Editing an antibody against a Burkholderia protein

A tyrosine sits between a phenylalanine and a proline in one loop of the putative membrane protein insertion efficiency factor from Burkholderia vietnamiensis. Its side chain offers both a ring to pack against and a hydroxyl for hydrogen bonding.

The target sequence is: MKTVLIALLRFYKVAVSPMLGDRCRFYPSCSDYAREAIQYHGAARGTYLAVRRVCRCHPFSAGGIDLVPPPNSDIRARGEADARSHRL

The starting antibody Fv is: VH: QITLKESGPTLVKPTQTLTLTCTFSGFSLSPPYVMVSWIRQPPGKALEWLASIDYYDVKFYNPSLKSRLTVTKDTSKNQVVLTMTNMDPVDTATYYCARVETTSFAYWGQGTLVTVSS VL: DIQMTQSPSSLSTSVGDRVTITCRASQDIGDYLAWYQQKPGKAPKLLIYDASSLASGVASRFSGSGSGTDFTFTISSLQPEDVATYFCQQAGSLSPTFGQGTKLEIK

Folding the sequences together gives this model.
Amino acid sequence: MKTVLIALLRFYKVAVSPMLGDRCRFYPSCSDYAREAIQYHGAARGTYLAVRRVCRCHPFSAGGIDLVPPPNSDIRARGEADARSHRL
Amino acid sequence: QITLKESGPTLVKPTQTLTLTCTFSGFSLSPPYVMVSWIRQPPGKALEWLASIDYYDVKFYNPSLKSRLTVTKDTSKNQVVLTMTNMDPVDTATYYCARVETTSFAYWGQGTLVTVSS
Amino acid sequence: DIQMTQSPSSLSTSVGDRVTITCRASQDIGDYLAWYQQKPGKAPKLLIYDASSLASGVASRFSGSGSGTDFTFTISSLQPEDVATYFCQQAGSLSPTFGQGTKLEIK
Repeated sequence: MKTVLIALLRFYKVAVSPMLGDRCRFYPSCSDYAREAIQYHGAARGTYLAVRRVCRCHPFSAGGIDLVPPPNSDIRARGEADARSHRL
Repeated sequence: QITLKESGPTLVKPTQTLTLTCTFSGFSLSPPYVMVSWIRQPPGKALEWLASIDYYDVKFYNPSLKSRLTVTKDTSKNQVVLTMTNMDPVDTATYYCARVETTSFAYWGQGTLVTVSS
Repeated sequence: DIQMTQSPSSLSTSVGDRVTITCRASQDIGDYLAWYQQKPGKAPKLLIYDASSLASGVASRFSGSGSGTDFTFTISSLQPEDVATYFCQQAGSLSPTFGQGTKLEIK
């Protein structure tokens, strides 16, 4: 519990950091991305997506449009598609 | 099944305004950040992105064409509309609408050829 | 705008051969690159996203690699149905741009 909360606070701090957000070129922003990911994918998968996005969002990254995937996305690699099938 | 279809005139005279409608099914403009884009392809040439619009009405335009482009949506009708002013024969192309998924254009309409000639 | 330069512009090779197409970005785009296949008269089809991830339903003979500015698309063993134009698309800016395409033919 504490480790997850500390990770979330560090994620929020990194996402708002002036160094990371130097003319942030991502849409949506890392904080907006994280909120939407957790809201529509739940705490576990949403946090994974948010952390993955932060790992791609550093001061020298290219930026761009990077949308939260829909819950029923079928574009992802075979492994994600297979995992989704097993959950049904 | 996610589908998109472009509709509008296929022949336009120079200086006229082109209005194209993308009608889609199998999804709605909804959170999180569902986005639809317009892309064109002149015959035998590279694709060119034109504009994008998402659920929150945030709009992006190709900077080289921004003064000529307007994108709007009608969420209740599952439609996105592109307006392009002052058409010229060089704007002759197949126009596509596509749904963005994460970073890529995952679903495309069949395209509509728009010819601009006098 | 980020320019995408593809090479070669066309390629003719035999069934079963390994095909390699490259894309170079004018600036660092991380791994924000997609590869598309387009057959005549059809809309593009997404094959590879995030430089190396295979899209759902795409054959495993297709692969991608690279990051930063230099990217490679590979067909491990060319099949007759792979005759098409292939192109890359950068997603490393708010203004996506596309490579000019590589026309792939079978000898």

All structures and binding effects here come from modelling, and none is an experimental result. Numbering runs sequentially along each chain. Each variant is built on and compared with the current lead, initially the starting design, which has no reliable placement on the target.

Heavy-chain Pro32→Gly with light-chain Gly30→Asp leaves predicted affinity about the same. Gly32 grazes target Glu36, Leu67 and Val68, and Asp30 hydrogen-bonds to the backbone of target Ala62. These contacts bring no clear advantage, and neither edit is kept.

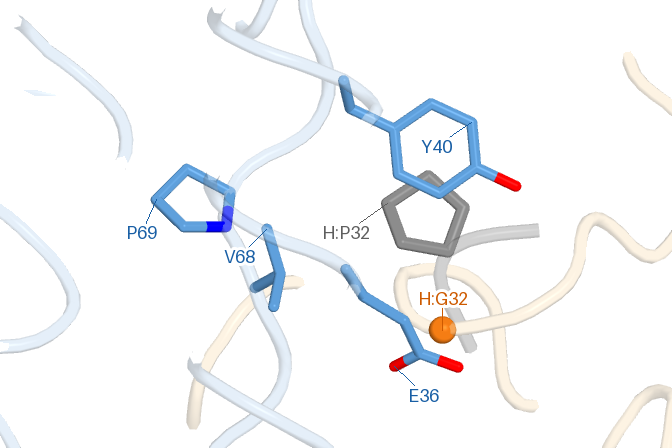
Heavy-chain Pro32→Gly, with the old residue in gray, the new in orange and target Glu36, Tyr40, Val68 and Pro69 in blue. In every panel, a dashed line is a polar contact in that particular model; some don't hold up in repeat predictions, and the text doesn't count them.

Light-chain Ser93→Asn, in CDR-L3, is predicted to weaken binding. Neither version settles convincingly on the target, so contacts cannot say why. Serine stays.

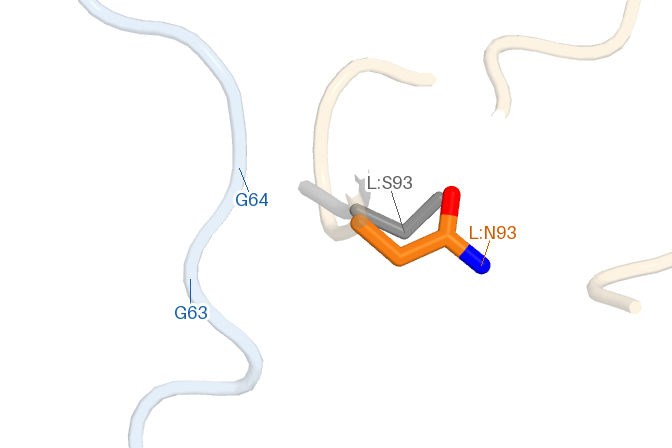
Light-chain Ser93→Asn with target Gly63 and Gly64.

Heavy-chain Glu101→Ser with light-chain Ser56→Trp makes little difference to predicted binding. Removing a charge from CDR-H3 and adding a large ring to CDR-L2 leaves the placement uncertain, and both edits are dropped.

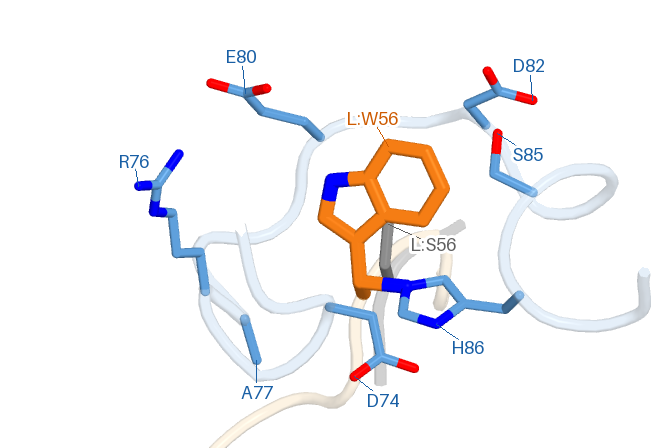
Light-chain Ser56→Trp with target residues including Asp74, Arg76 and Glu80.

Heavy-chain Ser104→Arg with light-chain Tyr32→Met is predicted to strengthen binding. A defined pose emerges, with the flexible, nonpolar Met32 of CDR-L1 against target Phe26 and Gly63. Arg104 in CDR-H3 makes no lasting target contact, but either edit could contribute. This becomes the current lead.

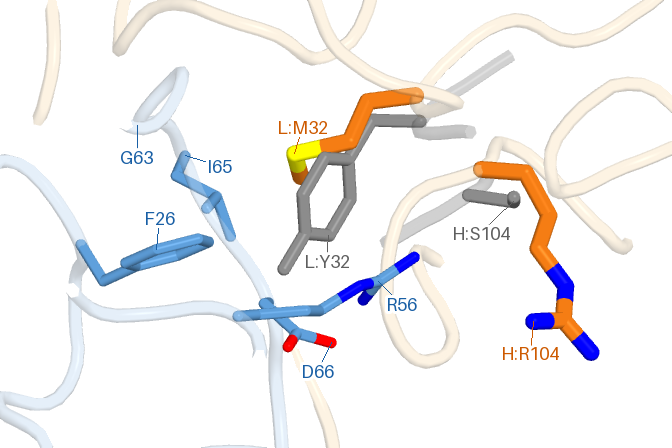
Light-chain Tyr32→Met and heavy-chain Ser104→Arg with target Phe26, Arg56, Gly63, Ile65 and Asp66.

With heavy-chain Thr103→Ser and light-chain Pro96→Phe, predicted affinity is higher. In CDR-H3, Thr103 rests against target Asp66, whereas Ser103 hydrogen-bonds to the backbone of target Ile65. In CDR-L3, Phe96 reaches that same isoleucine, where proline has no steady contact. Light-chain Ala91 adds a backbone hydrogen bond to it too, although light-chain Asp50 loses its salt bridge to target Arg56. Engaging both the isoleucine's backbone and its greasy side chain plausibly outweighs that loss. Both edits carry forward.

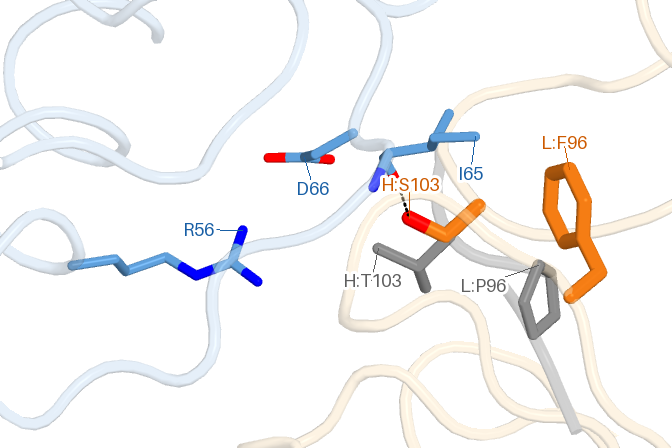
Heavy-chain Thr103→Ser and light-chain Pro96→Phe with target Arg56, Ile65 and Asp66.

Heavy-chain Pro31→Leu with light-chain Ala91→Asn leaves predicted stability essentially unchanged. The CDR-H1 edit trades a faint touch on target Tyr40 for one on Asp74. Asn91, like alanine, hydrogen-bonds to the target's Ile65 backbone, but heavy-chain Ser103 loses its bond there. New contacts near the target's C-terminus may compensate. Neither edit is retained.

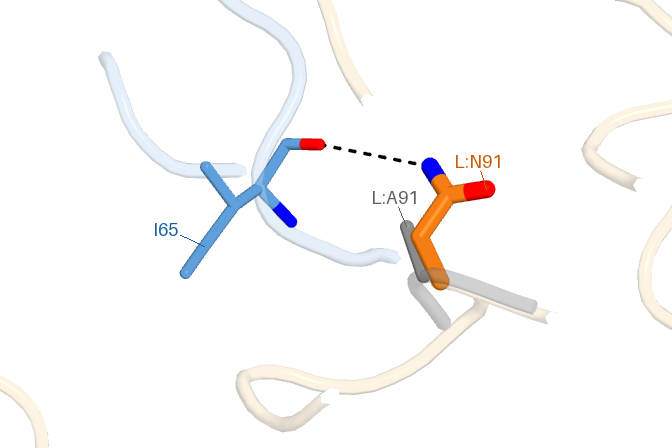
Light-chain Ala91→Asn with target Ile65, the old binder overlaid on the new pose.

Heavy-chain Thr102→Asn is predicted to destabilize the complex. Either residue at this CDR-H3 position pairs its backbone with target Leu67 and lies against Pro69, so local contacts do not explain the drop. Threonine's branched side chain may help shape the loop, and it stays.

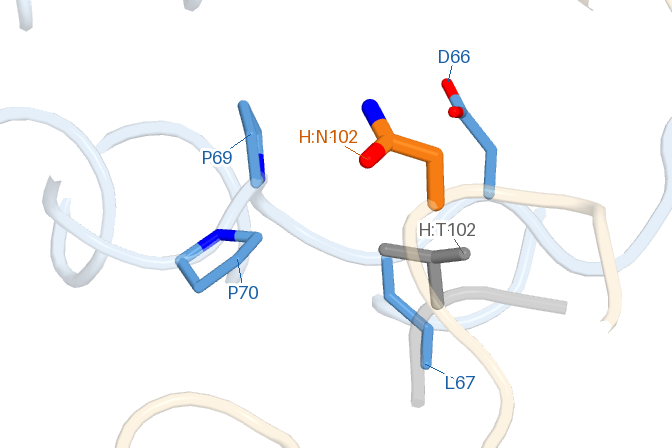
Heavy-chain Thr102→Asn with target Asp66, Leu67, Pro69 and Pro70.

For heavy-chain Arg99→Trp, also in CDR-H3, predicted affinity is lower. Arginine only brushes target Pro70, and tryptophan finds no steady partner. Elsewhere, heavy-chain Pro32, Met35 and Tyr56 lose contacts with target Val68, Tyr27 and Glu36, respectively, while bonds to target Arg78 appear. The bulky ring may shift the fit, and the edit is discarded.

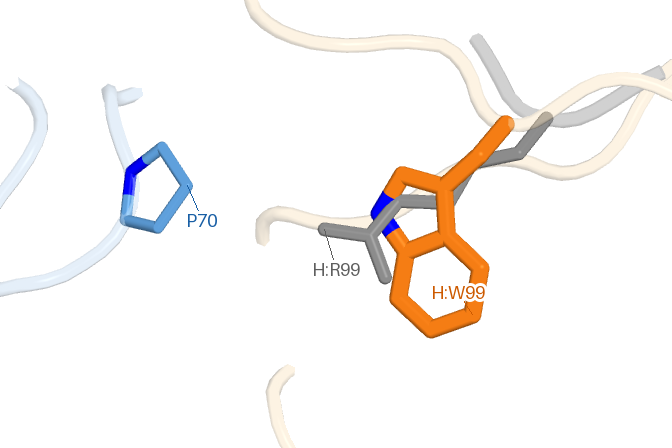
Heavy-chain Arg99→Trp with target Pro70.

Heavy-chain Tyr33→Arg, in CDR-H1, is predicted to leave binding much as it is. Tyrosine packs against target Tyr40, Pro70 and Pro71. Arginine instead hydrogen-bonds to target Tyr27 and forms salt bridges with Asp32 and Glu36. Lost ring packing and the nearby positive charge of target Arg35 may cancel those gains, and tyrosine remains.

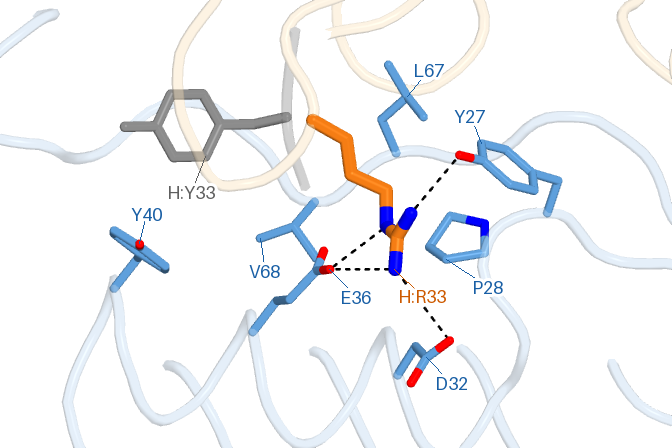
Heavy-chain Tyr33→Arg with target residues including Tyr27, Asp32, Glu36 and Tyr40.

Heavy-chain Pro32→Gly, now alone, is predicted to stabilize the complex. Proline leans on target Glu36, Tyr40 and Val68, while glycine forms a backbone-to-backbone hydrogen bond with Val68. Glycine has the amide hydrogen and flexibility that proline lacks, which may let CDR-H1 settle better. Heavy-chain Arg99 also gains a salt bridge to target Asp74, while light-chain Asp31 loses one to target Arg56. The edit joins the current lead. Its earlier neutral showing may reflect the different background or its companion edit.

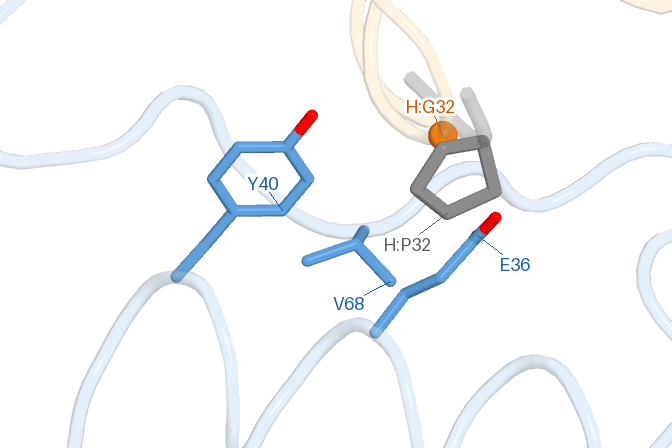
Heavy-chain Pro32→Gly with target Glu36, Tyr40 and Val68.

With heavy-chain Tyr56→Lys, in CDR-H2, predicted affinity hardly moves. Lysine gives up tyrosine's hydrogen bond to target Glu36 and sits near the like charge of target Arg35. Rearranged contacts elsewhere, including those at target Tyr40, may absorb the cost. The current lead stands.

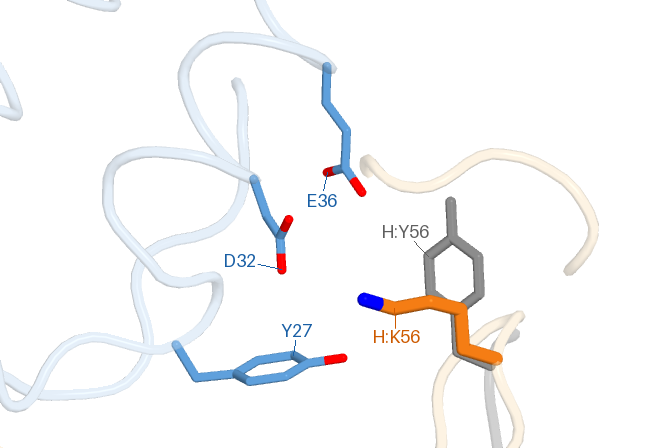
Heavy-chain Tyr56→Lys with target Tyr27, Asp32 and Glu36.

Together, heavy-chain Tyr56→Arg and Ser103→Thr are predicted to weaken binding. Arginine replaces the hydrogen bond to target Glu36 with a salt bridge and bonds to Tyr27, though close to Arg35. Threonine returns to packing on target Asp66, giving up the Ile65 backbone bond. The links from heavy-chain Gly32 to target Val68 and from heavy-chain Arg99 to target Asp74 also break. This variant cannot separate the two edits, and neither is kept.

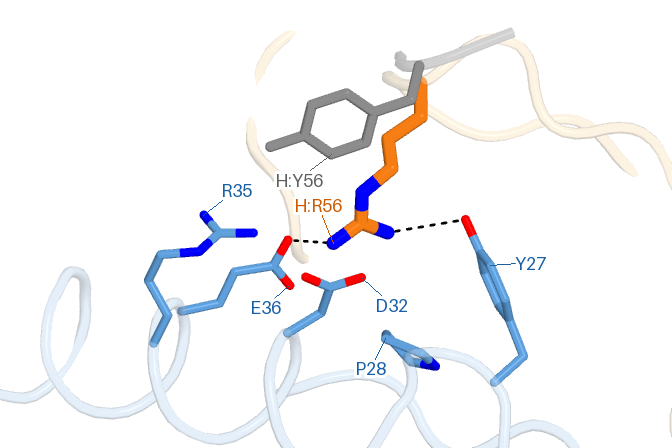
Heavy-chain Tyr56→Arg with target Tyr27, Pro28, Asp32, Arg35 and Glu36.

Heavy-chain Val100→Ile, in CDR-H3, has no clear effect on predicted stability. Both branched side chains rest on target Leu67, and heavy-chain Met35 loses its contact there, so the extra carbon seems only to redistribute packing. Valine stays.

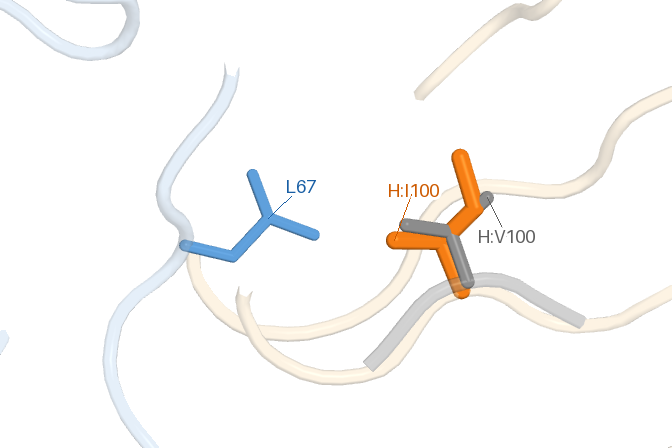
Heavy-chain Val100→Ile with target Leu67.

Heavy-chain Pro31→Val is predicted to strengthen binding slightly. Proline's backbone hydrogen-bonds to target Tyr40, whereas valine packs against that residue. Heavy-chain Gly32 takes over the hydrogen bond and releases target Val68. This near-even exchange may explain why the gain is small. The edit is kept.

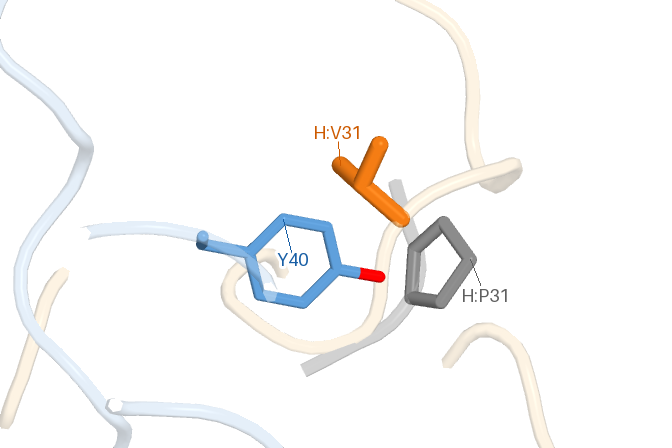
Heavy-chain Pro31→Val with target Tyr40.

Heavy-chain Val31→Pro with light-chain Ser52→Asp gives about the same predicted affinity. Proline exchanges valine's packing on target Tyr40 for the earlier backbone bond, and heavy-chain Gly32 returns to target Val68. Light-chain position 52 has no steady target contact either way. The two CDR-H1 arrangements appear nearly equivalent, and the current lead is unchanged.

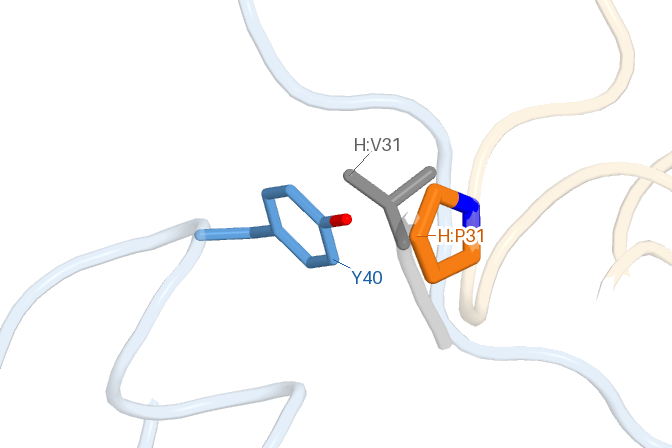
Heavy-chain Val31→Pro with target Tyr40.

On its own, heavy-chain Tyr56→Arg leaves predicted binding about level. Tyrosine's packing and hydrogen bond at target Glu36 give way to salt bridges with target Asp32 and Glu36 and a bond to Tyr27. Repulsion from target Arg35 and lost packing by heavy-chain Met35 may offset these, and the edit is not adopted. Although the background differs slightly, this points to heavy-chain Ser103→Thr as the likelier cost in the earlier pair.

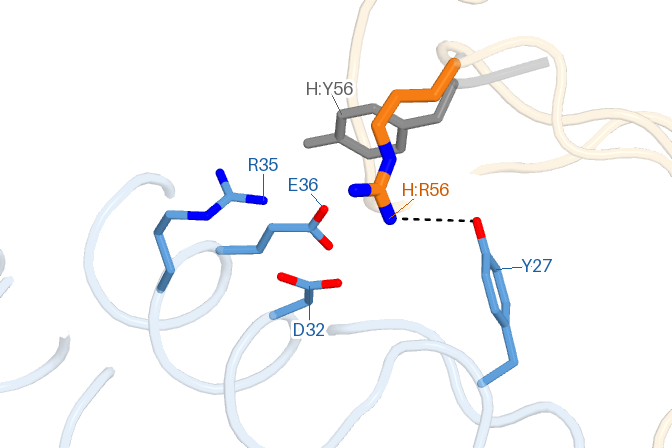
Heavy-chain Tyr56→Arg with target Tyr27, Asp32, Arg35 and Glu36.

The best design overall carries heavy-chain Pro31→Val, Pro32→Gly, Thr103→Ser and Ser104→Arg, plus light-chain Tyr32→Met and Pro96→Phe. Its predicted affinity is far higher than the starting design's, with moderate confidence in the modelled interface.

Its sequence is: VH: QITLKESGPTLVKPTQTLTLTCTFSGFSLSVGYVMVSWIRQPPGKALEWLASIDYYDVKFYNPSLKSRLTVTKDTSKNQVVLTMTNMDPVDTATYYCARVETSRFAYWGQGTLVTVSS VL: DIQMTQSPSSLSTSVGDRVTITCRASQDIGDMLAWYQQKPGKAPKLLIYDASSLASGVASRFSGSGSGTDFTFTISSLQPEDVATYFCQQAGSLSFTFGQGTKLEIK

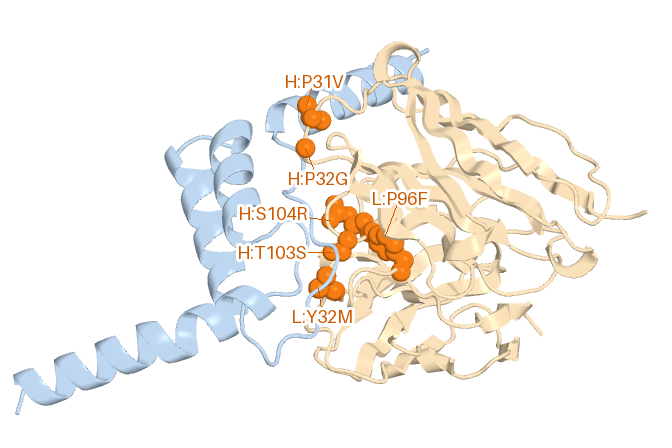
The whole final complex, with the target in pale blue, the binder in pale orange and side chains that differ from the start as orange spheres.

The predictions favor a binder that grips the backbone of the target loop around Ile65 and Leu67 and covers its nonpolar side chains. Heavy-chain Thr102, the small polar heavy-chain Ser103 and light-chain Ala91 supply the hydrogen bonds. Hydrophobic residues supply the cover: light-chain Phe96 on target Ile65, heavy-chain Val100 on target Leu67 and light-chain Met32 on nearby target Phe26. Heavy-chain Met35, Asp54, Val58 and Phe60 surround the target's loop tyrosine, Tyr27. At target Tyr40, the preference is for a flexible glycine at heavy-chain position 32 and, marginally, valine before it.

The predictions argue against tryptophan at heavy-chain position 99, asparagine at 102 and probably threonine at 103. Positive charges at heavy-chain positions 33 and 56 bring no predicted gain, perhaps because the target's acidic Asp32 and Glu36 sit beside its Arg35.